# Redesigning a nanobody against a collagen-like protein from Cyclobacteriaceae

The target is a collagen-like protein from Cyclobacteriaceae; the sequence shown may be one domain of it.

Target sequence: MVALFVLPACEGPEGPQGPPGVAGVDGQDGEDGEDGISLLNLVVEAEVDFTAENNYSSAFTFEIGEGDNLLVYMLWNVIDEKPLWAPLPNTVFLDEEKTLIYNYQFTADFFMVFMTANTNLSEISEDWKLNHYFRIVYLPGDFLQTNAKIDLNDYEAVTKALGVSEADVVKLD

Starting nanobody, numbered sequentially along the chain: DVQLQESGGGLVQAGGSLRLSCAASGSISSFIRIGWWRQAPGKEREFVARIAYLSGTRLADSVKGRFTISIDSAENTLALQMNRLKPEDTAVYYCFALSGGEYWGQGTQVTVSS

Computed backbone of the complex, before any changes:
Amino acid sequence: MVALFVLPACEGPEGPQGPPGVAGVDGQDGEDGEDGISLLNLVVEAEVDFTAENNYSSAFTFEIGEGDNLLVYMLWNVIDEKPLWAPLPNTVFLDEEKTLIYNYQFTADFFMVFMTANTNLSEISEDWKLNHYFRIVYLPGDFLQTNAKIDLNDYEAVTKALGVSEADVVKLD
Amino acid sequence: DVQLQESGGGLVQAGGSLRLSCAASGSISSFIRIGWWRQAPGKEREFVARIAYLSGTRLADSVKGRFTISIDSAENTLALQMNRLKPEDTAVYYCFALSGGEYWGQGTQVTVSS
């Protein structure tokens, strides 16, 4: 894991980058139902601010079972007063020369959303960096095999196949 | 493909009021974020106020208590009510929306004379 610091940490992410990533810091902390995402909480919603102080990334302690997977979507549009959740990675062409990407990565006990760009992130408008909403969808190990025909870019199709309604979405603080 | 058009700017004496309006070519309620930014001569564009789909209303500290942002669903417009205006509120005010992309109006000039 060269740029992926395996390293586990609970706050202030290490960033997608260098020697070991962090995490296992507290793969187990948050005992009172705040131990990250569980199988009973198949969809989790997080509001993220990307700042210089957090290296334009946000990390969450999270336990992923062997063979399980994650998909991540972000609030991207509102059509007829209903949200549209776009899949990550999400590439934004800010102009003819500048590109911004929202992306994610995870390990068995660590999940992170982050931004990258081909320009200095400090020069990008705060509207692209602050108050963005992500939904992390937990896929049990046989989901992809059992549902091979589902368009994974379609948040509604995926959550319908999981049997998850809006009332089942757990919001992280 | 979204068009935003501001109106309501003008010259006003300090202590006065103005109401800005922003019309959208699509539904004003179909944005994850819609609001106002302003830019004074020689300064960087700064946040004024916005309404967001999930997080509601936010105003910059410099305008709290004086400005109010609202959506008029019947007129399909975003409004900024500006009261107790100060010379430092002088700027071009831009309507801004975020939804799949970034959309800006052409701006409306607000000038507050002392």

Every structure and every binding outcome described here was computed, and none was measured.

## Ser30→Asn + Phe96→Arg

The first candidate changed two loops of the starting nanobody. Ser30, in CDR1, sat near the target's Asn77, Val78, Asp80 and Glu81 but made little real contact. Phe96, in CDR3, packed against the target's Asp127.

The pair was predicted to strengthen binding, and both mutations were carried into the template. Asn30 now packed against target Val78 and Ile79, and its side chain hydrogen-bonded to the backbone of Asp80 and Glu81. Arg96 stayed against Asp127 and formed a salt bridge with it. A positive charge probably suits that acidic residue better than a phenyl ring does, though the two mutations were not tested apart.

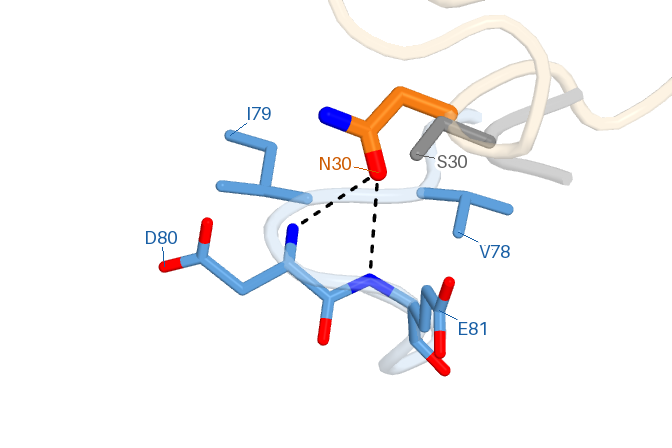
Close-up of Ser30→Asn, with the old side chain in gray, the new one in orange and target residues Val78, Ile79, Asp80 and Glu81 in blue. Each close-up shows one of several predicted models, with close polar atoms joined by dashes; the text follows the consensus of the predictions, so the two can differ.

## Tyr53→Leu + Arg96→Gly

Tyr53, in CDR2, packed on the target's Val78 and Pro83. Arg96 held the salt bridge to target Asp127.

This candidate came out far behind in the prediction, and the template was kept. The model gave no trustworthy placement for either new residue, so there are no replacement contacts to read. Glycine has no side chain with which to answer Asp127's charge, which may account for part of the loss; how much Leu53 contributed cannot be told.

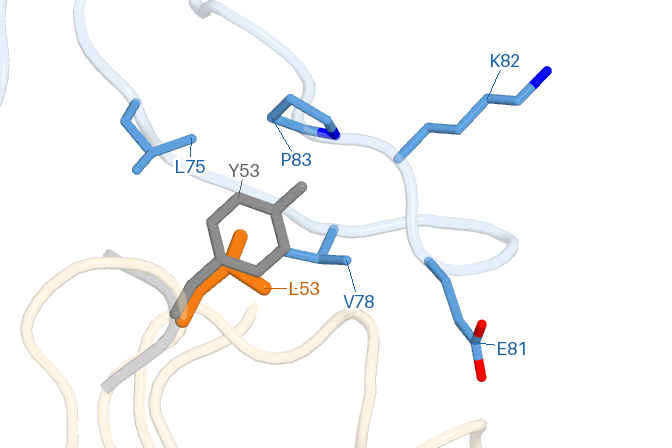
Close-up of Tyr53→Leu, laid onto the earlier design's pose, with target residues Leu75, Val78, Glu81, Lys82 and Pro83.

## Leu98→Phe

Leu98, in CDR3, packed on a single target residue, Trp128.

The mutation was expected to make a stronger binder, and Phe98 joined the template. The new ring touched target Trp76, Asp127, Trp128 and His132. Nearby, Arg96 gained a hydrogen bond to Ser125, while Arg33 lost one to the backbone of Leu130 and the binder's Trp37 moved off Asp127. The likely reason for the gain is that a larger, aromatic side chain fills a site lined with aromatic residues more fully.

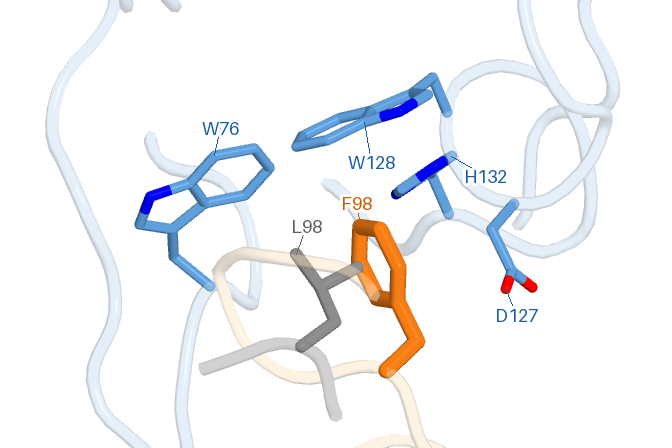
Close-up of Leu98→Phe, with target residues Trp76, Asp127, Trp128 and His132.

## Asn30→Thr + Phe98→Lys

Here Asn30, with its hydrogen bonds to the target backbone at Asp80 and Glu81, and Phe98, set among Trp76, Asp127, Trp128 and His132, were replaced together.

Binding was predicted to weaken severely, so the template stood. Neither new side chain could be placed with confidence. Lysine would bring a positive charge near Asp127 but no aromatic ring for the two tryptophans, a plausible cause of trouble. The share owed to Thr30 remains unknown.

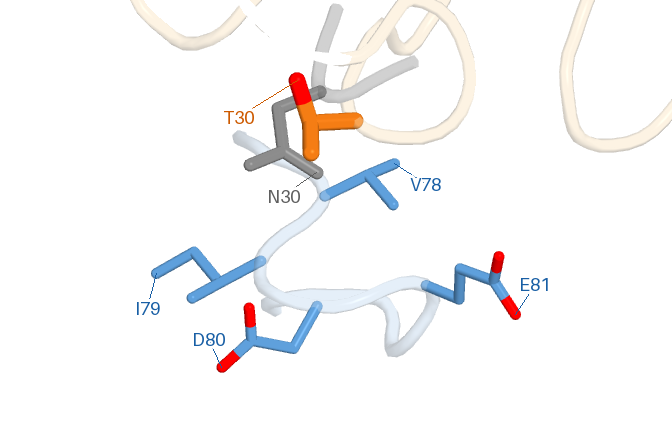
Close-up of Asn30→Thr, with target residues Val78, Ile79, Asp80 and Glu81.

## Arg33→Tyr

Arg33, in CDR1, formed a salt bridge with target Asp127, and its side chain hydrogen-bonded to the backbone of Asp127 and Asn131.

The Tyr33 candidate was expected to be a much weaker binder and was set aside. Only a hydrogen bond to Asp127 remained at this position. The contact list is plainly shorter, but it does not show which loss mattered, or why the drop was so large.

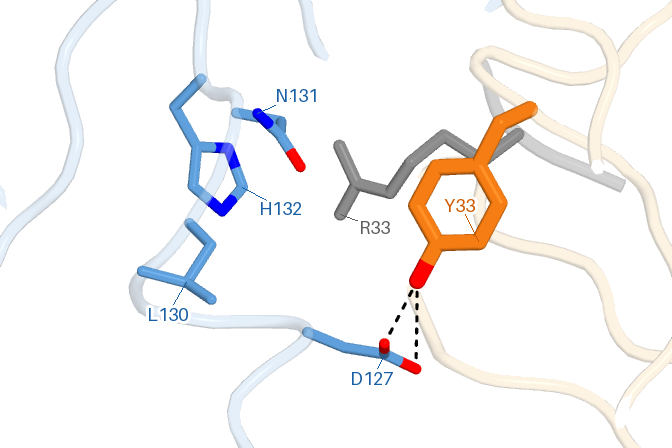
Close-up of Arg33→Tyr, with target residues Asp127, Leu130, Asn131 and His132.

## Ser99→Arg

Ser99, in CDR3, is a small residue that hydrogen-bonded to the target's Asn77.

Replacing it was predicted to weaken binding, and the template did not change. Yet Arg99 kept the hydrogen bond to Asn77 and packed on that residue as well. The contacts therefore do not explain the result. The extra bulk and charge of arginine may carry a cost that they fail to show.

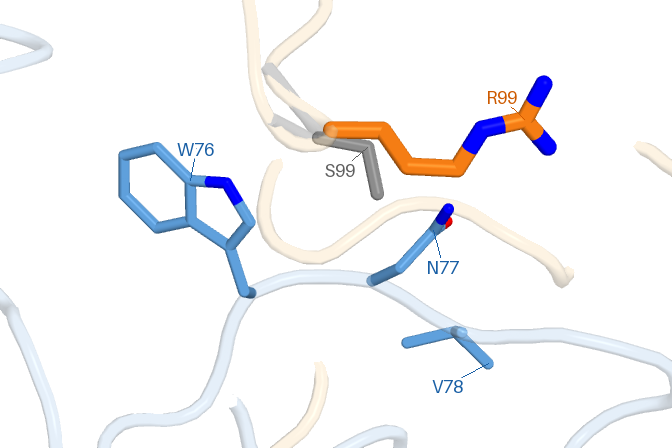
Close-up of Ser99→Arg, with target residues Trp76, Asn77 and Val78.

## Ile32→Val

Ile32, in CDR1, packed on the target's Leu75, Trp76 and Asn77. Valine is similar in character but slightly smaller.

This candidate came out ahead in the prediction, and Val32 entered the template. Val32 itself touched less, keeping Leu75 and Asn77 but not Trp76. The gains lay around it: Arg33 regained its hydrogen bond to the backbone of Leu130, Tyr53 reached Leu75, and Leu54 reached Trp85. Perhaps the smaller side chain let its neighbors settle closer to the target.

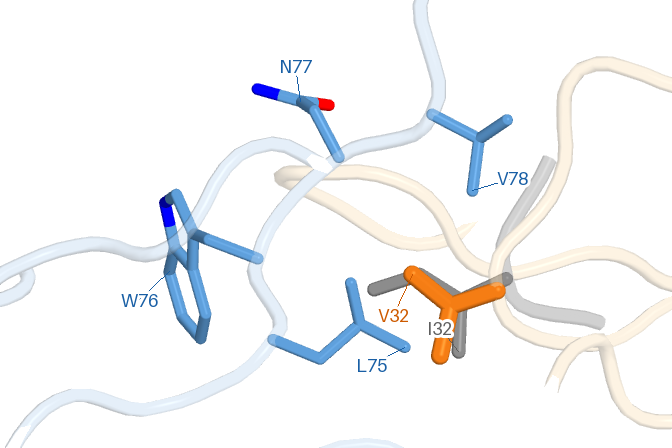
Close-up of Ile32→Val, with target residues Leu75, Trp76, Asn77 and Val78.

## Leu54→Val

Leu54, in CDR2, packed on three target residues: Leu75, Trp85 and Tyr133.

With valine in its place, the nanobody was expected to be a weaker binder, and Leu54 was retained. Val54 touched only Tyr133. The binder's Ser55 also lost its packing on Tyr133, and Glu102 its packing on Asp127. Valine is shorter than leucine, which probably left this greasy patch of the target less well covered.

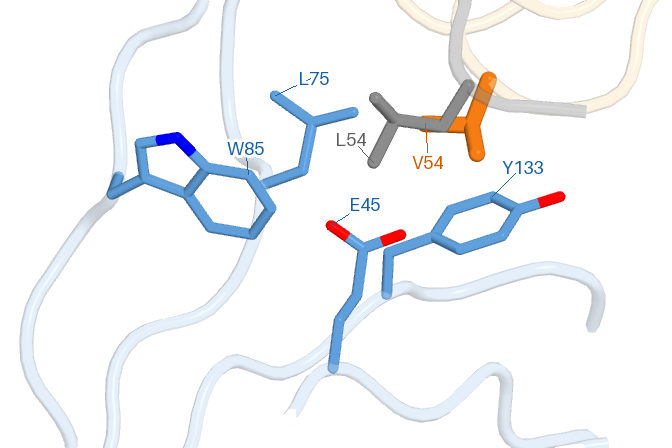
Close-up of Leu54→Val, with target residues Glu45, Leu75, Trp85 and Tyr133.

## Glu102→His

Glu102, in CDR3, hydrogen-bonded to target Ser125 and packed on Asp127, although the two acids placed like charges close together.

Histidine fell behind in the prediction, and the template was left alone. His102 hydrogen-bonded to Asp127 and packed on Asp127 and Trp128, but the bond to Ser125 was gone. Arg33 lost its hydrogen bond to the Leu130 backbone, and Phe98 its packing on Asp127. Easing the charge clash was evidently not enough, perhaps because of these losses nearby.

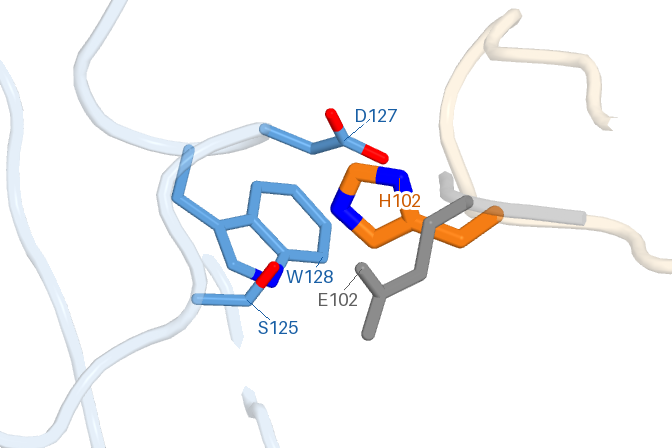
Close-up of Glu102→His, with target residues Ser125, Asp127 and Trp128.

## Val32→Trp + Arg50→Asn

Val32 packed on target Leu75 and Asn77. Arg50, in CDR2, made only marginal contact with the target's Glu47 and Asn131.

Together the mutations were predicted to weaken binding drastically, and neither was kept. The model offered no dependable position for Trp32 or Asn50. Tryptophan is far bulkier than valine and may simply not fit, but the pair leaves the role of Asn50 open.

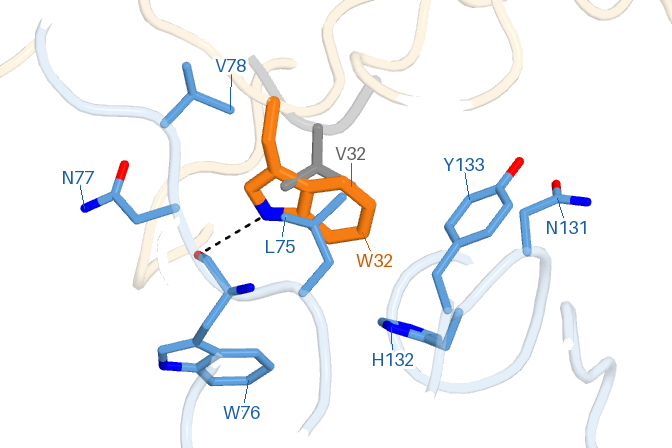
Close-up of Val32→Trp, with target residues Leu75, Trp76, Asn77, Val78, Asn131, His132 and Tyr133.

## Arg33→Phe

In the current template, Arg33 made its salt bridge to target Asp127, hydrogen-bonded to the backbone of Asp127, Leu130 and Asn131, and packed on Asn131.

Predicted binding was about the same with phenylalanine, so the template stayed as it was. Phe33 gave up the polar contacts and packed on Asp127 and Asn131, while the binder's Arg58 gained a salt bridge to Asp49, which may have offset part of the loss. Since Phe33 lacks arginine's charge too, losing that charge cannot by itself explain the poor showing of Tyr33.

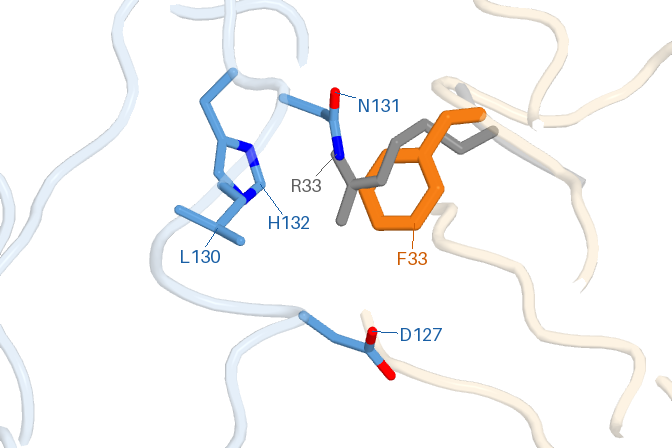
Close-up of Arg33→Phe, with target residues Asp127, Leu130, Asn131 and His132.

## Phe31→Val + Glu102→Gln

Phe31, in CDR1, only grazed the target's Val78. Glu102 again contributed its hydrogen bond to Ser125 and its packing on Asp127.

The double mutant was expected to bind less well, and the template was retained. Val31 grazed Val78 just as Phe31 had. Gln102 preserved both of Glu102's contacts without the like charge. What disappeared was the hydrogen bond from the backbone of the binder's Gly100 to Asn77, a possible cause, though neither mutation can be singled out.

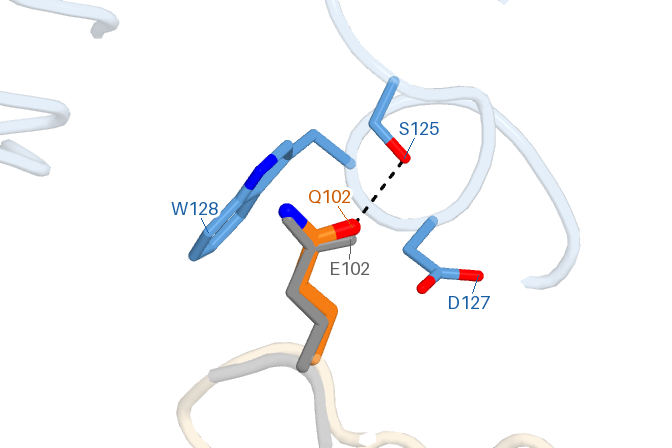
Close-up of Glu102→Gln, with target residues Ser125, Asp127 and Trp128.

## Tyr53→Met + Gly100→Arg

Tyr53 packed on target Leu75, Val78 and Pro83, and its side chain hydrogen-bonded to the backbone of Glu81. Gly100, in CDR3, used its own backbone to bond with the backbone of Trp76 and with Asn77.

The prediction put this candidate behind, and the template held. Met53 kept the packing and added Lys82, but it has no hydroxyl and lost the bond to Glu81. Arg100 kept the backbone pairing with Trp76 and packed on Trp76 and Asn77, without the backbone bond to Asn77. Asn30 and Ser99 also lost hydrogen bonds to the backbone of Asp80 and Val78, respectively. Fewer polar contacts may explain the decline, but the two mutations cannot be separated.

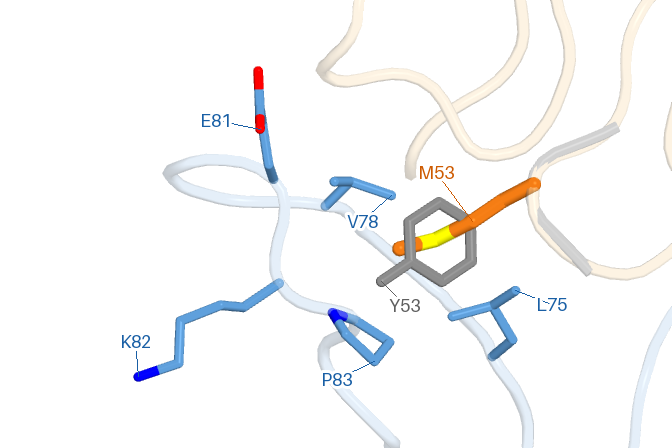
Close-up of Tyr53→Met, with target residues Leu75, Val78, Glu81, Lys82 and Pro83.

## Arg33→Tyr + Gly100→Asp

Tyrosine was tried again at position 33, now on the template carrying Val32, in place of Arg33 and its salt bridge to Asp127. Gly100, with its backbone bonds to Trp76 and Asn77, became aspartate.

A much weaker binder was predicted, and the template remained. Tyr33 hydrogen-bonded to and packed on Asp127. Asp100 kept the backbone pairing with Trp76, added another hydrogen bond to that residue and packed on Trp76 and Asn77, but lost the backbone bond to Asn77. Tyr33 has now accompanied a large predicted loss on two templates; Asp100's effect is unresolved.

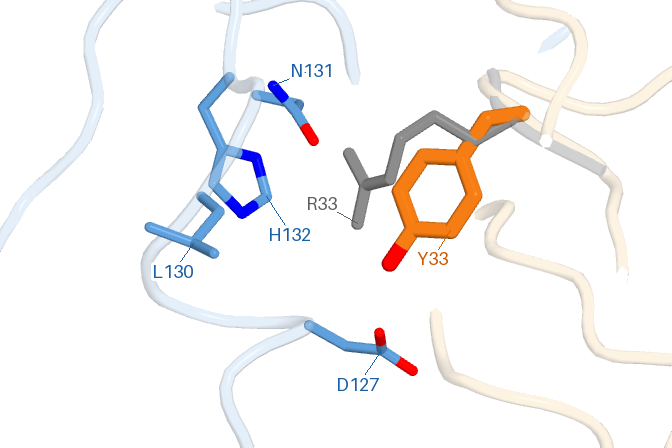
Close-up of Arg33→Tyr, with target residues Asp127, Leu130, Asn131 and His132.

## Leu54→Glu + Ser55→Pro

Leu54 packed on target Leu75, Trp85 and Tyr133. Beside it in CDR2, Ser55 hydrogen-bonded to Tyr133 and packed on it.

This candidate, too, was predicted to bind more weakly, and the template was unchanged. Glu54 formed a salt bridge with Lys171 and still packed on Tyr133, but it sat near the like-charged Glu45 and lost Leu75 and Trp85. Pro55 made no lasting contact. Asn30 lost its packing on Ile79 and its bond to the Asp80 backbone. One salt bridge probably did not repay the lost hydrophobic packing, although Pro55 may share the blame.

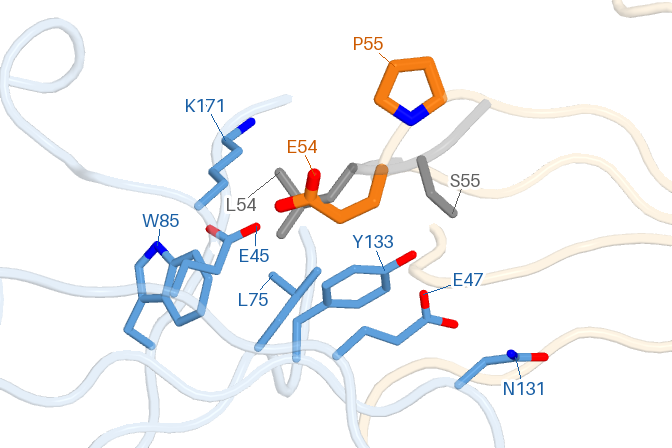
Close-up of Leu54→Glu + Ser55→Pro, with target residues Glu45, Glu47, Leu75, Trp85, Asn131, Tyr133 and Lys171.

## The best design and what this target wants

The best design is the template reached with Ile32→Val. It carries Asn30, Val32, Arg96 and Phe98, and is predicted to bind far more strongly than the starting nanobody, through an interface modelled with moderate confidence.

Final nanobody: DVQLQESGGGLVQAGGSLRLSCAASGSISNFVRIGWWRQAPGKEREFVARIAYLSGTRLADSVKGRFTISIDSAENTLALQMNRLKPEDTAVYYCRAFSGGEYWGQGTQVTVSS

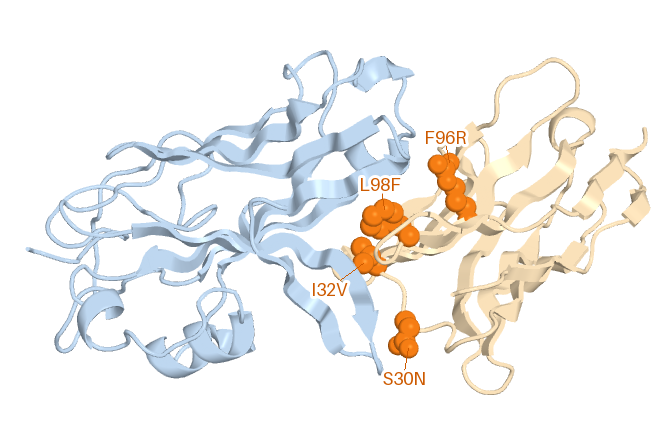
The whole final complex, with the target in pale blue, the binder in pale orange and the side chains that differ from the start as orange spheres.

The predictions favor an aromatic residue at binder position 98, where Phe98 lies among the target's Trp76, Trp128 and His132. They favor a compact hydrophobic residue at 32, with valine ahead of isoleucine, and leucine at 54, facing Leu75, Trp85 and Tyr133.

Polar and charged groups work around that core. Asn30 reaches the backbone of Asp80 and Glu81, and Arg96 pairs with Asp127; they arrived together, so their separate worth is unproven. Tyr53 combines packing with a hydrogen bond, and both candidates that replaced it fell behind, each with a second mutation. At 33, arginine and phenylalanine look interchangeable, while tyrosine is best avoided. Glu102 is worth keeping despite its acidic neighbor, since histidine did worse alone and glutamine did worse alongside Val31.

Small residues also matter. Ser99 should not become arginine, and Gly100 is safest left alone, though its replacements were tested only in pairs. Also best avoided are shortening or charging position 54 and, more tentatively, placing tryptophan at 32 or lysine at 98.